# One antibody Fv against a YCII-related domain, edit by edit

The target is a YCII-related domain-containing protein from an Actinomycetes bacterium, possibly shown here as a single domain.

Target sequence: MVVTVVLGTYTAPEADVVAGLPAHLVFLEELLADGRLLTGGRNVPGDGSVLVLHGVEPNDALAVLAPDPYVTSGVVRYEVAGAFLPGMLAPGLAEVLGDAS

Starting Fv, with VH and VL each numbered sequentially from its first residue: VH: EVQLQQSGPDLVKPGASVKISCKTSGYTFTRGAMHWVKQSHGKSLEWIGGINALLGITSYNQKFKDKATMTVDKSSSTGYMELRSLTSEDSAVYYCTRKKIDSGPNVKFLYWGQGTLVTVSS VL: DIQMTQTTSSLSASLGDRVTITCSASQGIGKNLNWYQQKPDGTVKLLIYYANTLRSGVPSRFSGSGSGTDYSLTISNLEPEDIATYYCQQSYLYPFTFGGGTKLEIK

A model of the two together, with the target as the first chain:
């Protein structure tokens, strides 16, 4: 299955990012539960985020993320960084990602 | 052929709990989410929640958060939903349904169990 | 929560008829709209997803259309096995919600 990497850039002040975080985390948990999200987090500089989607083609990624409260409130802008088919896997990831190919 | 086989009907008393099972066959259990849906007599379908069959991560409709508990047993390819503190409002048919992990970006319920009738009577 | 409305709760038609069932959302859902068929015995099947994509194995007499808030399911050339209740469901925003259903009967 495809893995799609999405970069978020905060387009609002830090106060708005902090205020919107609880609703944003609920949205992410829903995607984790339905299997479309593998992982995500704040990027190292802290001015954005990284999301890793599973089974979502790069051309569909922004549509999947459109309901994110951060997107609907103008806090983040998402862009697709790339996509790949998993080939090299750390131990334990084969079960999560399925067969490597 | 994918099949979702649910446990049989339950007649229960108010205040009790019931645990409904849903066994998956013909499909790798951990390769999708399991969702639960309620249908009260003469009413529409209501989404209760979903559980990632591999990771056990749950998401609940807030309406059912204090009523339902979803779990999975990967070794038996079976999901469960426990309903607690039953009242007559909980009398319904309960369905399990499955989203396949590789079914595209839109969440859709591809496979459905046969339904489990729960009747709460005083 | 997004409210899904099917204004027609019951519909009677003759075999061979063309039937249209409508569904509206309380806000735009970006074509994240599924249609399910529930037979009288309680069996539920997915017919159409993403507003207009037919599930593999569903007869081509079924079709879906719509965007934004307004959607429809059309059954051309009605067959006896089409006696069922039809539900729309939005998959845009959790909690996912269903329309009230449209029960289709054959005269």
């Amino acid at each position: 299955m495809v893995v799609t990497v999405v970069l978020g850039t905060y387009t609002a002040p830090e106060a708005d990012v902090v205020a919107g975080l609880p609703a944003h985390l609920v949205f992410l948990e829903e995607l984790l539960a339905d299997g479309r999200l593998l992982t995500g987090g704040r990027n190292v500089p802290g001015d954005g985020s990284v999301l890793v989607l599973h089974g979502v083609e790069p051309n569909d990624a922004l549509a999947v993320l459109a309901p994110d409260p951060y997107v609907t409130s103008g806090v983040v802008r998402y862009e697709v960084a790339g996509a790949f088919l998993p080939g090299m896997l750390a131990p334990g990831l084969a079960e999560v990602l399925g067969d490597a190919s | 052929e994918v099949q979702l086989q649910q446990s049989g009907p339950d007649l229960v008393k108010p205040g009790a709990s019931v645990k409904i099972s849903c066994k998956t066959s013909g499909y790798t259990f951990t390769r999708g989410a399991m969702h639960w849906v309620k249908q009260s007599h003469g009413k529409s379908l209501e989404w209760i929640g979903g559980i990632n069959a591999l990771l056990g991560i749950t998401s609940y409709n807030q309406k059912f958060k204090d009523k339902a508990t979803m779990t999975v047993d990967k070794s038996s390819s079976t999901g469960y939903m426990e309903l607690r503190s039953l009242t007559s409002e909980d009398s319904a048919v309960y369905y399990c349904t499955r989203k396949k992990i590789d079914s595209g970006p839109n969440v859709k319920f591809l496979y459905w169990g046969q339904g489990t009738l729960v009747t709460v009577s005083s | 929560d997004i409210q899904m409305t099917q204004t027609t709760s019951s519909l009677s038609a003759s075999l061979g008829d063309r039937v249209t069932i409508t569904c509206s959302a309380s806000q735009g859902i970006g074509k994240n709209l599924n249609w399910y068929q529930q037979k009288p015995d309680g069996t539920v099947k997915l017919l159409i997803y993403y507003a207009n994509t037919l599930r593999s194995g569903v007869p081509s007499r079924f079709s879906g259309s719509g965007s934004g808030t307004d959607y429809s399911l059309t059954i051309s050339n009605l067959e006896p096995e089409d006696i069922a209740t039809y539900y729309c469901q939005q998959s845009y925003l959790y909690p996912f919600t269903f329309g009230g259903g449209t029960k289709l009967e054959i005269k």

Everything below is computed, not measured: the structures are predicted, and each outcome is a score of the predicted interface.

## 1. VH R31Q/T58L

This variant, with R31Q in CDR-H1 and T58L in CDR-H2, is predicted to associate with the target far less readily than the incumbent, which stays unchanged. Before the edits, VH Arg31 only grazes target Gly98, and VH Thr58 makes marginal contact with target Glu29 and Ala33. Afterward the model cannot place the binder reliably. Gln gives up a positive charge and Leu gives up polarity, but contacts this slight do not explain so large a loss.

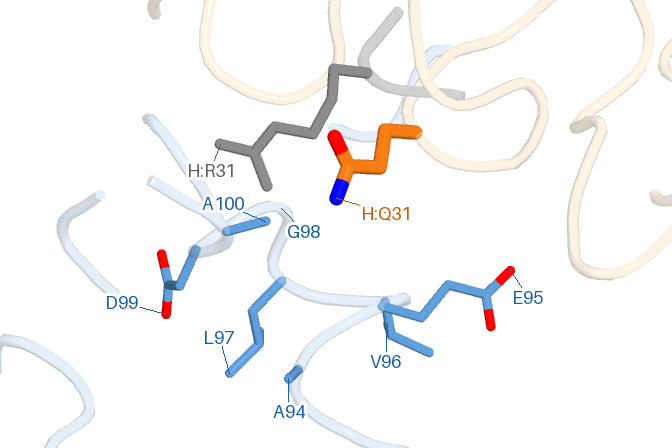
Close-up of VH R31Q, with the old side chain gray, the new one orange and target residues, including Glu95, Gly98 and Asp99, blue. These views use one predicted model apiece and draw its polar contacts as dashes; only those that persist from model to model count as bonds in the text.

## 2. VH I57G with VL Y94K

If the binder takes on I57G in CDR-H2 and Y94K in CDR-L3, its complex is expected to form far less readily, so the incumbent stands. VH Ile57 had packed against target Leu32 and Ala33, while VL Tyr94 packed against target Glu30 and hydrogen-bonded to Asp34. No dependable pose remains to show what replaces these contacts. Gly has no side chain to fill the space Ile occupied, which may be part of the cost; the pair cannot be separated.

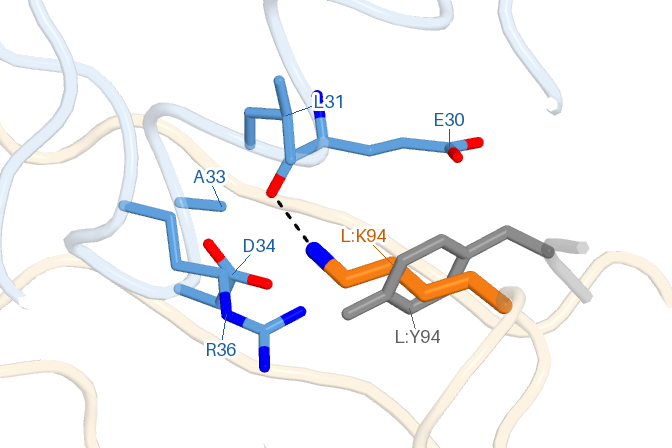
Close-up of VL Y94K beside target Glu30, Ala33, Asp34 and Arg36.

## 3. VH A33P/I57V

The model says that A33P in CDR-H1 and I57V in CDR-H2 together weaken the interface severely, and neither is kept. In the incumbent, VH Ala33 sits against target Asp34, and VH Ile57 covers target Leu32 and Ala33. The variant's placement is too uncertain to read. Val is only slightly smaller than Ile, so the rigid Pro may be the more disruptive of the two, though nothing here isolates it.

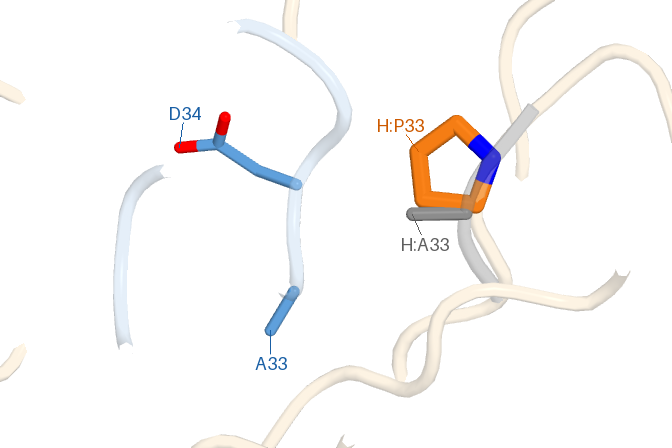
Close-up of VH A33P near target Ala33 and Asp34, with the variant laid onto the earlier design's pose.

## 4. VH L54K/G104T

With L54K in CDR-H2 and G104T in CDR-H3 in place, predicted binding falls steeply, and the incumbent is retained. VH Leu54 had packed on target Glu95 and Val96; VH Gly104 had only brushed target Gly55. The model gives no trustworthy arrangement for the new residues. Lys might seem a good match for acidic Glu95, but it is a poor match for greasy Val96, which may matter more.

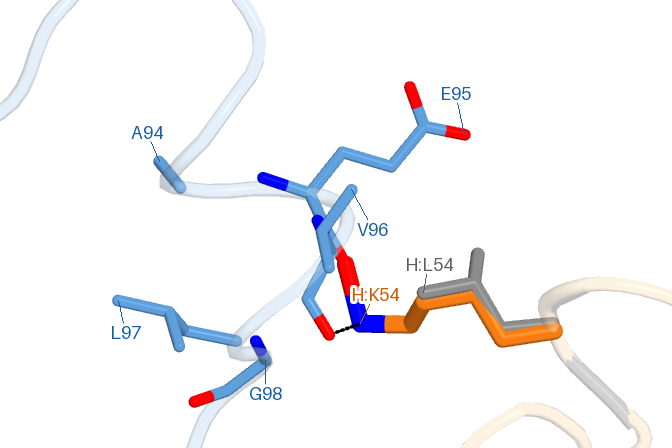
Close-up of VH L54K facing target Glu95 and Val96.

## 5. VH I101T with VL Y94N

Trying I101T in CDR-H3 alongside Y94N in CDR-L3 makes binding drop sharply, per the model, so both replacements are discarded. VH Ile101 had rested against target Met1, and VL Tyr94 had supplied its packing on target Glu30 and its hydrogen bond to Asp34. The variant yields no pose worth interpreting. Thr is smaller and more polar than Ile, so it probably suits Met1 less well, while Asn lacks Tyr's aromatic ring.

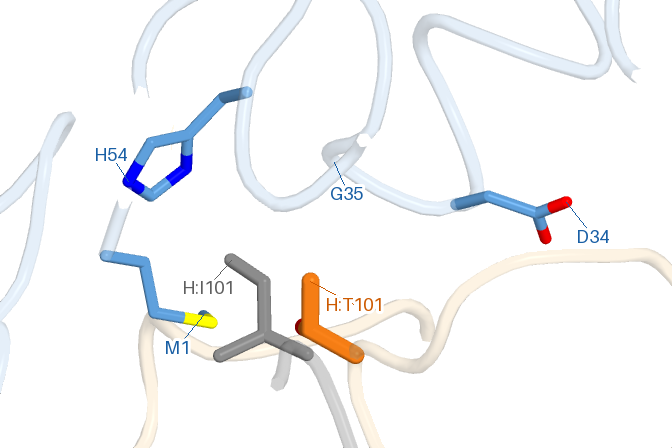
Close-up of VH I101T with target Met1, Asp34, Gly35 and His54.

## 6. VH I51F/P105Y

Now look at I51F in CDR-H2 and P105Y in CDR-H3: the predicted call is a large reduction in binding, and the incumbent survives. VH Ile51 makes only slight contact with target Ala33. VH Pro105 does more, packing on target Asp60 while its backbone hydrogen-bonds to Arg36. Neither new side chain can be positioned with confidence. Both replacements add aromatic bulk, which the existing fit may not accommodate.

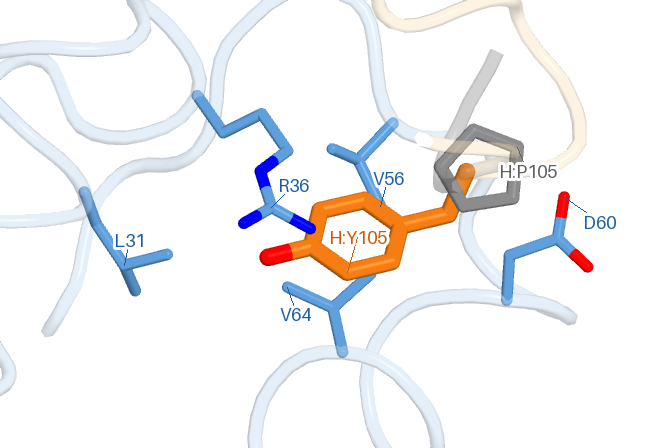
Close-up of VH P105Y near target Arg36, Asp60 and Val64, with the variant laid onto the earlier design's pose.

## 7. VH G104F with VL Y94I

The variant carrying G104F in CDR-H3 and Y94I in CDR-L3 is predicted to associate far less readily than the incumbent, which is not replaced. VH Gly104 had barely met target Gly55, whereas VL Tyr94 both packed on target Glu30 and hydrogen-bonded to Asp34. Again the modelled complex has no settled pose. Ile is greasy but cannot make a side-chain hydrogen bond, a plausible contributor to the loss.

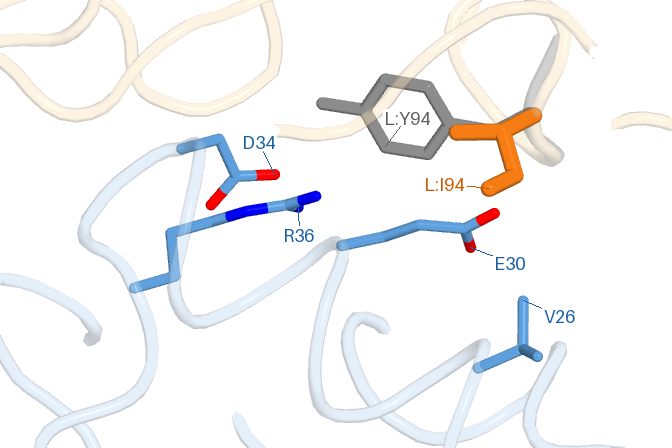
Close-up of VL Y94I near target Glu30, Asp34 and Arg36, with the variant laid onto the earlier design's pose.

## 8. VH K99H with VL Y92A

If the binder undergoes K99H in CDR-H3 and Y92A in CDR-L3, its complex is predicted to form more readily, and both replacements are carried forward. Locally, contact shrinks. VH Lys99 had packed on target Asp34 and hydrogen-bonded to its backbone, but His99 only grazes it; VL Ala92 likewise touches target Pro67 more lightly than Tyr92 did. Elsewhere, VH Arg31 now packs on target Met1, VH Lys74 forms a salt bridge with Glu95, and VH Ile101 reaches Gly35. These gains may outweigh the local losses, but the edits' separate effects are unknown.

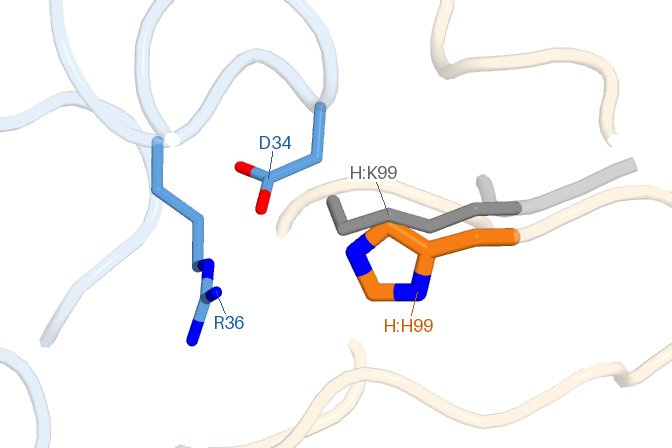
Close-up of VH K99H beside target Asp34 and Arg36.

## 9. VH L54M/S59W

The model says that L54M and S59W, both in CDR-H2, strengthen the interface, so this variant becomes the incumbent. VH Met54 keeps the packing on target Glu95 but loses Val96. VH Trp59 extends Ser59's contact with target Glu30 to Ala33 and Asp34. Around them, the VH Asn52 side chain changes partner, hydrogen-bonding to the backbone of target Ala33 instead of Leu32, while VH Ala33 no longer packs on Asp34. VH Ile101 and Asp102 both gain contact with target Gly55. The broad aromatic face of Trp plausibly helps, though Met54 arrived with it.

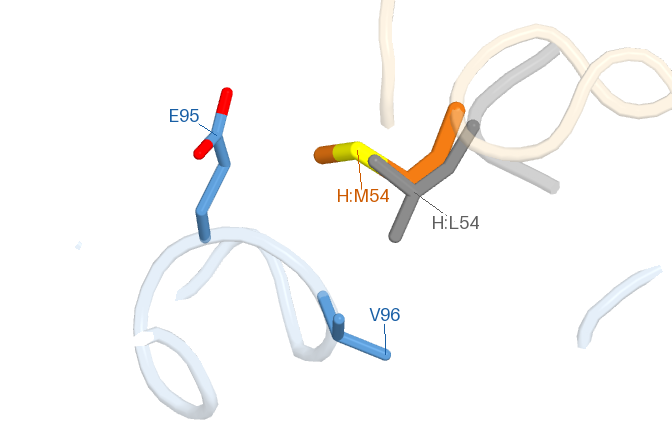
Close-up of VH L54M with target Glu95 and Val96.

## 10. VH R31W/I101F

With R31W in CDR-H1 and I101F in CDR-H3 in place, predicted binding falls, though less drastically than in the earlier failures; the incumbent remains. VH Trp31 still packs on target Met1, but exchanges Arg31's salt bridge with Asp99 for a hydrogen bond to the backbone of Gly98. VH Phe101 keeps Met1 and Gly55 and adds Gly35, while VH Trp59 loses its packing on Glu30. Losing the positive charge opposite Asp99 is one likely cost.

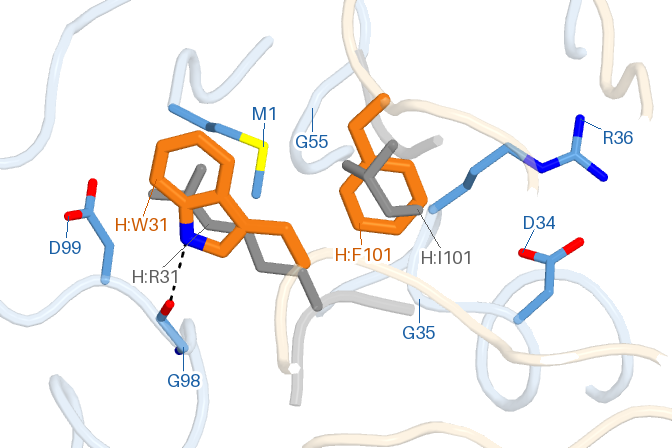
Close-up of VH R31W/I101F with target Met1, Gly35, Gly55, Gly98 and Asp99.

## 11. VL Y50R/Y94L

Trying Y50R in CDR-L2 with Y94L in CDR-L3 makes binding drop heavily, per the model, and neither is adopted. VL Tyr50 has only marginal contact with target Ala63, but VL Tyr94 is still packed on Glu30 and hydrogen-bonded to Asp34. The variant's pose cannot be trusted. Leu, like Ile before it, offers no side-chain hydrogen bond, which fits the loss without proving its cause.

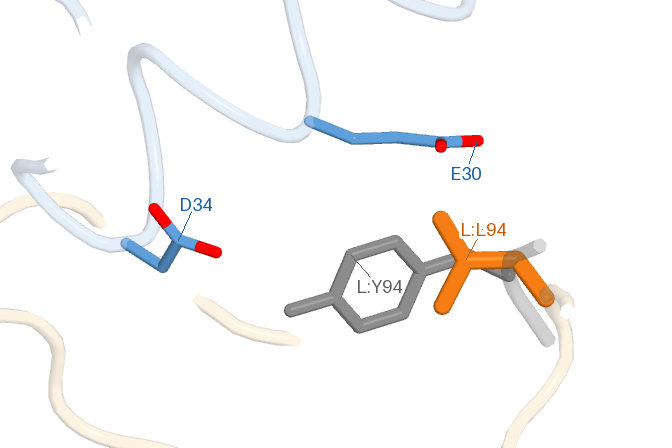
Close-up of VL Y94L with target Glu30 and Asp34.

## 12. VH I57A/G104V

Next come I57A in CDR-H2 and G104V in CDR-H3, and the predicted call is a large loss of binding; the incumbent holds. VH Ile57 packs on target Ala33, and VH Gly104 lightly touches Asp60. What follows the edits is unresolved. Ala offers less greasy surface than Ile, while Val adds bulk where Gly had none; either change could contribute.

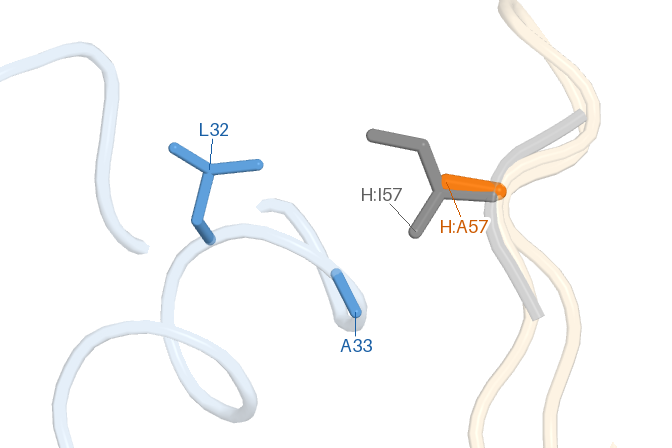
Close-up of VH I57A near target Leu32 and Ala33, with the variant laid onto the earlier design's pose.

## 13. VH N52Y/W59N

The variant with N52Y and W59N, both in CDR-H2, is predicted to associate far less readily than the incumbent, which is kept. VH Asn52 had hydrogen-bonded to the backbone of target Ala33, and VH Trp59 had covered Glu30, Ala33 and Asp34. No reliable pose shows what becomes of either contact. Asn is much smaller than Trp and not aromatic, so it probably cannot cover the same area.

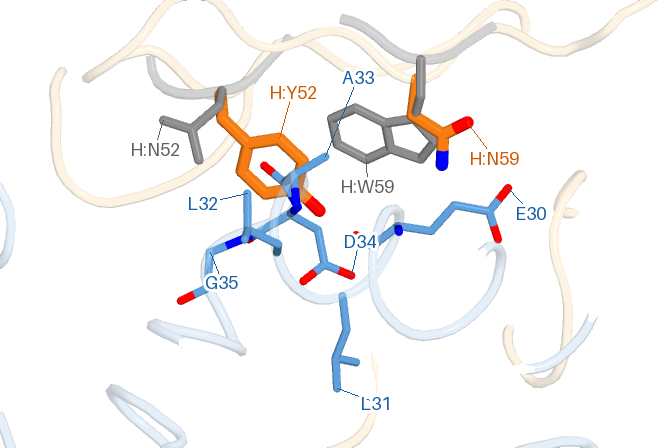
Close-up of VH N52Y/W59N near target Glu30, Ala33 and Asp34, with the variant laid onto the earlier design's pose.

## 14. VH P105R with VL Y50F

If the binder undergoes P105R in CDR-H3 and Y50F in CDR-L2, its complex is predicted to form far less readily, and the incumbent stays. Yet the local contacts look richer: VH Arg105 adds a salt bridge to the packing on target Asp60, and VL Phe50 packs on Ala63. Farther away, VH Arg31 leaves Met1 and VH Trp59 leaves Glu30. Those losses may count, but the contacts do not really explain a drop this large.

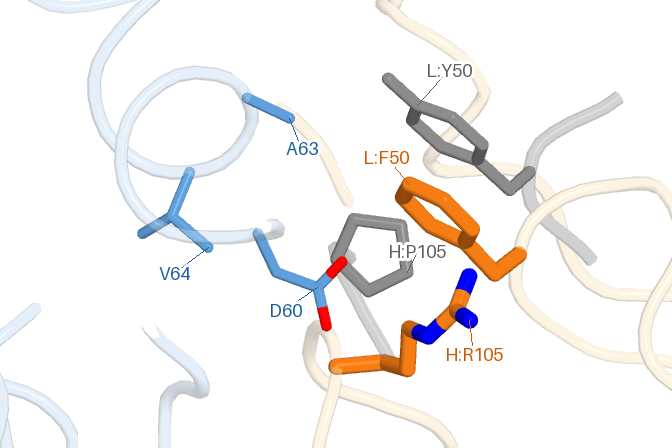
Close-up of VH P105R and VL Y50F with target Asp60, Ala63 and Val64.

## 15. VH N52Q/W59S

The model says that N52Q and W59S, both in CDR-H2, weaken the interface greatly, so neither is kept. VH Gln52 packs on target Ala33 but loses Asn52's hydrogen bond to that residue's backbone. VH Ser59, the starting design's residue, now just skims Ala33. A salt bridge from VH Lys74 to target Glu95 appears, but does not rescue the prediction. Ser is probably too small to replace Trp's broad contact.

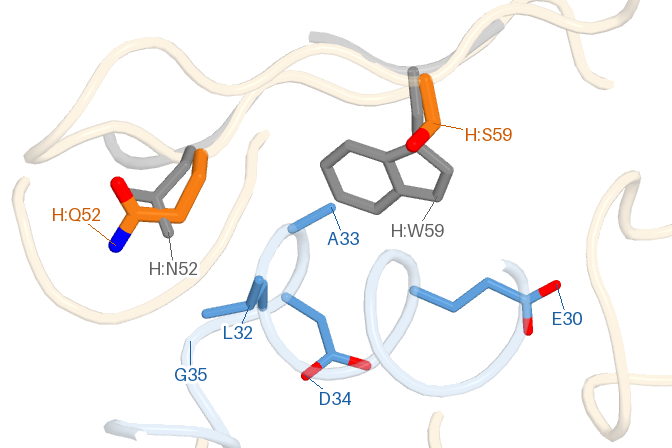
Close-up of VH N52Q/W59S with target Glu30, Leu32, Ala33 and Asp34.

## 16. VH I101N/P105F

With I101N and P105F in place, both in CDR-H3, predicted binding falls far below the incumbent's, and the variant is rejected. VH Asn101 makes only faint contact with target Met1, Asp34 and Gly35. VH Phe105 packs on Val56, Asp60 and Val64, and its backbone hydrogen-bonds to Arg36. Meanwhile, VH Asp102 loses its contacts with Gly55. Polar Asn is likely a poorer partner for Met1 than Ile, and the added contact at 105 does not compensate.

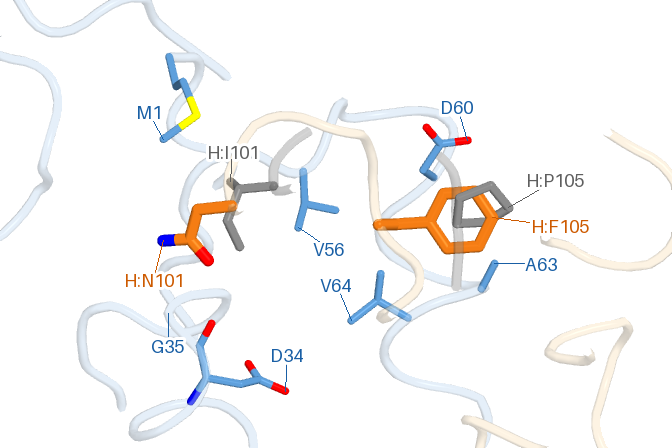
Close-up of VH I101N/P105F with target Met1, Gly35, Val56, Asp60 and Val64.

## The design that remains

The overall best is the variant from section 9, carrying VH K99H/L54M/S59W and VL Y92A. It is predicted to bind far better than the starting Fv, with a confidently modelled interface.

Final Fv, VH and VL: VH: EVQLQQSGPDLVKPGASVKISCKTSGYTFTRGAMHWVKQSHGKSLEWIGGINAMLGITWYNQKFKDKATMTVDKSSSTGYMELRSLTSEDSAVYYCTRHKIDSGPNVKFLYWGQGTLVTVSS VL: DIQMTQTTSSLSASLGDRVTITCSASQGIGKNLNWYQQKPDGTVKLLIYYANTLRSGVPSRFSGSGSGTDYSLTISNLEPEDIATYYCQQSALYPFTFGGGTKLEIK

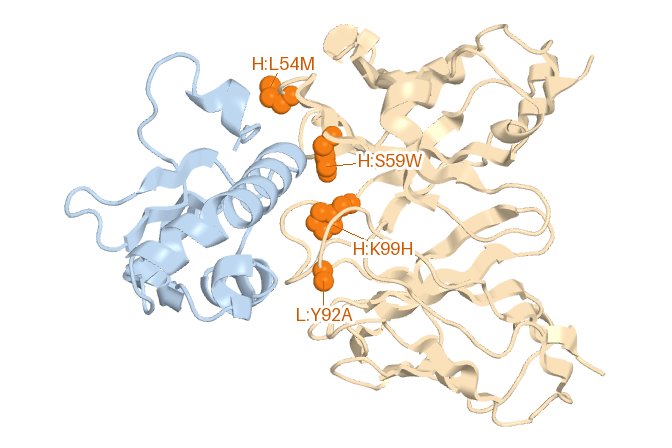
The whole final complex, with the target pale blue, the binder pale orange and the side chains that differ from the start shown as orange spheres.

## What this target wants from a binder

The predictions favor a CDR-H2 that covers target Glu30, Ala33 and Asp34. At VH 59 that means a large aromatic: Trp arrived with a gain, and Asn and Ser both came with large losses. Asn at VH 52 complements it through a hydrogen bond to the Ala33 backbone, although its replacements were tried only alongside changes at 59. Keep Ile at VH 57, where every smaller side chain tried accompanied a loss, and an uncharged, greasy residue such as Met at VH 54.

At the other edge, VH Arg31 offers a positive charge to target Asp99, and VH Ile101 gives Met1 a greasy partner; Thr, Asn and Phe at 101 all appeared in losing pairs. On VL, keep Tyr94. Lys, Asn, Ile and Leu all failed there, and none combines an aromatic ring with a hydroxyl group.

Avoid adding side chains at VH Gly104, replacing VH Pro105 or putting Pro at VH 33. More contact at 105 did not improve the prediction. His at VH 99 and Ala at VL 92 are favored only as a pair. Since every trial changed two positions, all of these preferences remain provisional.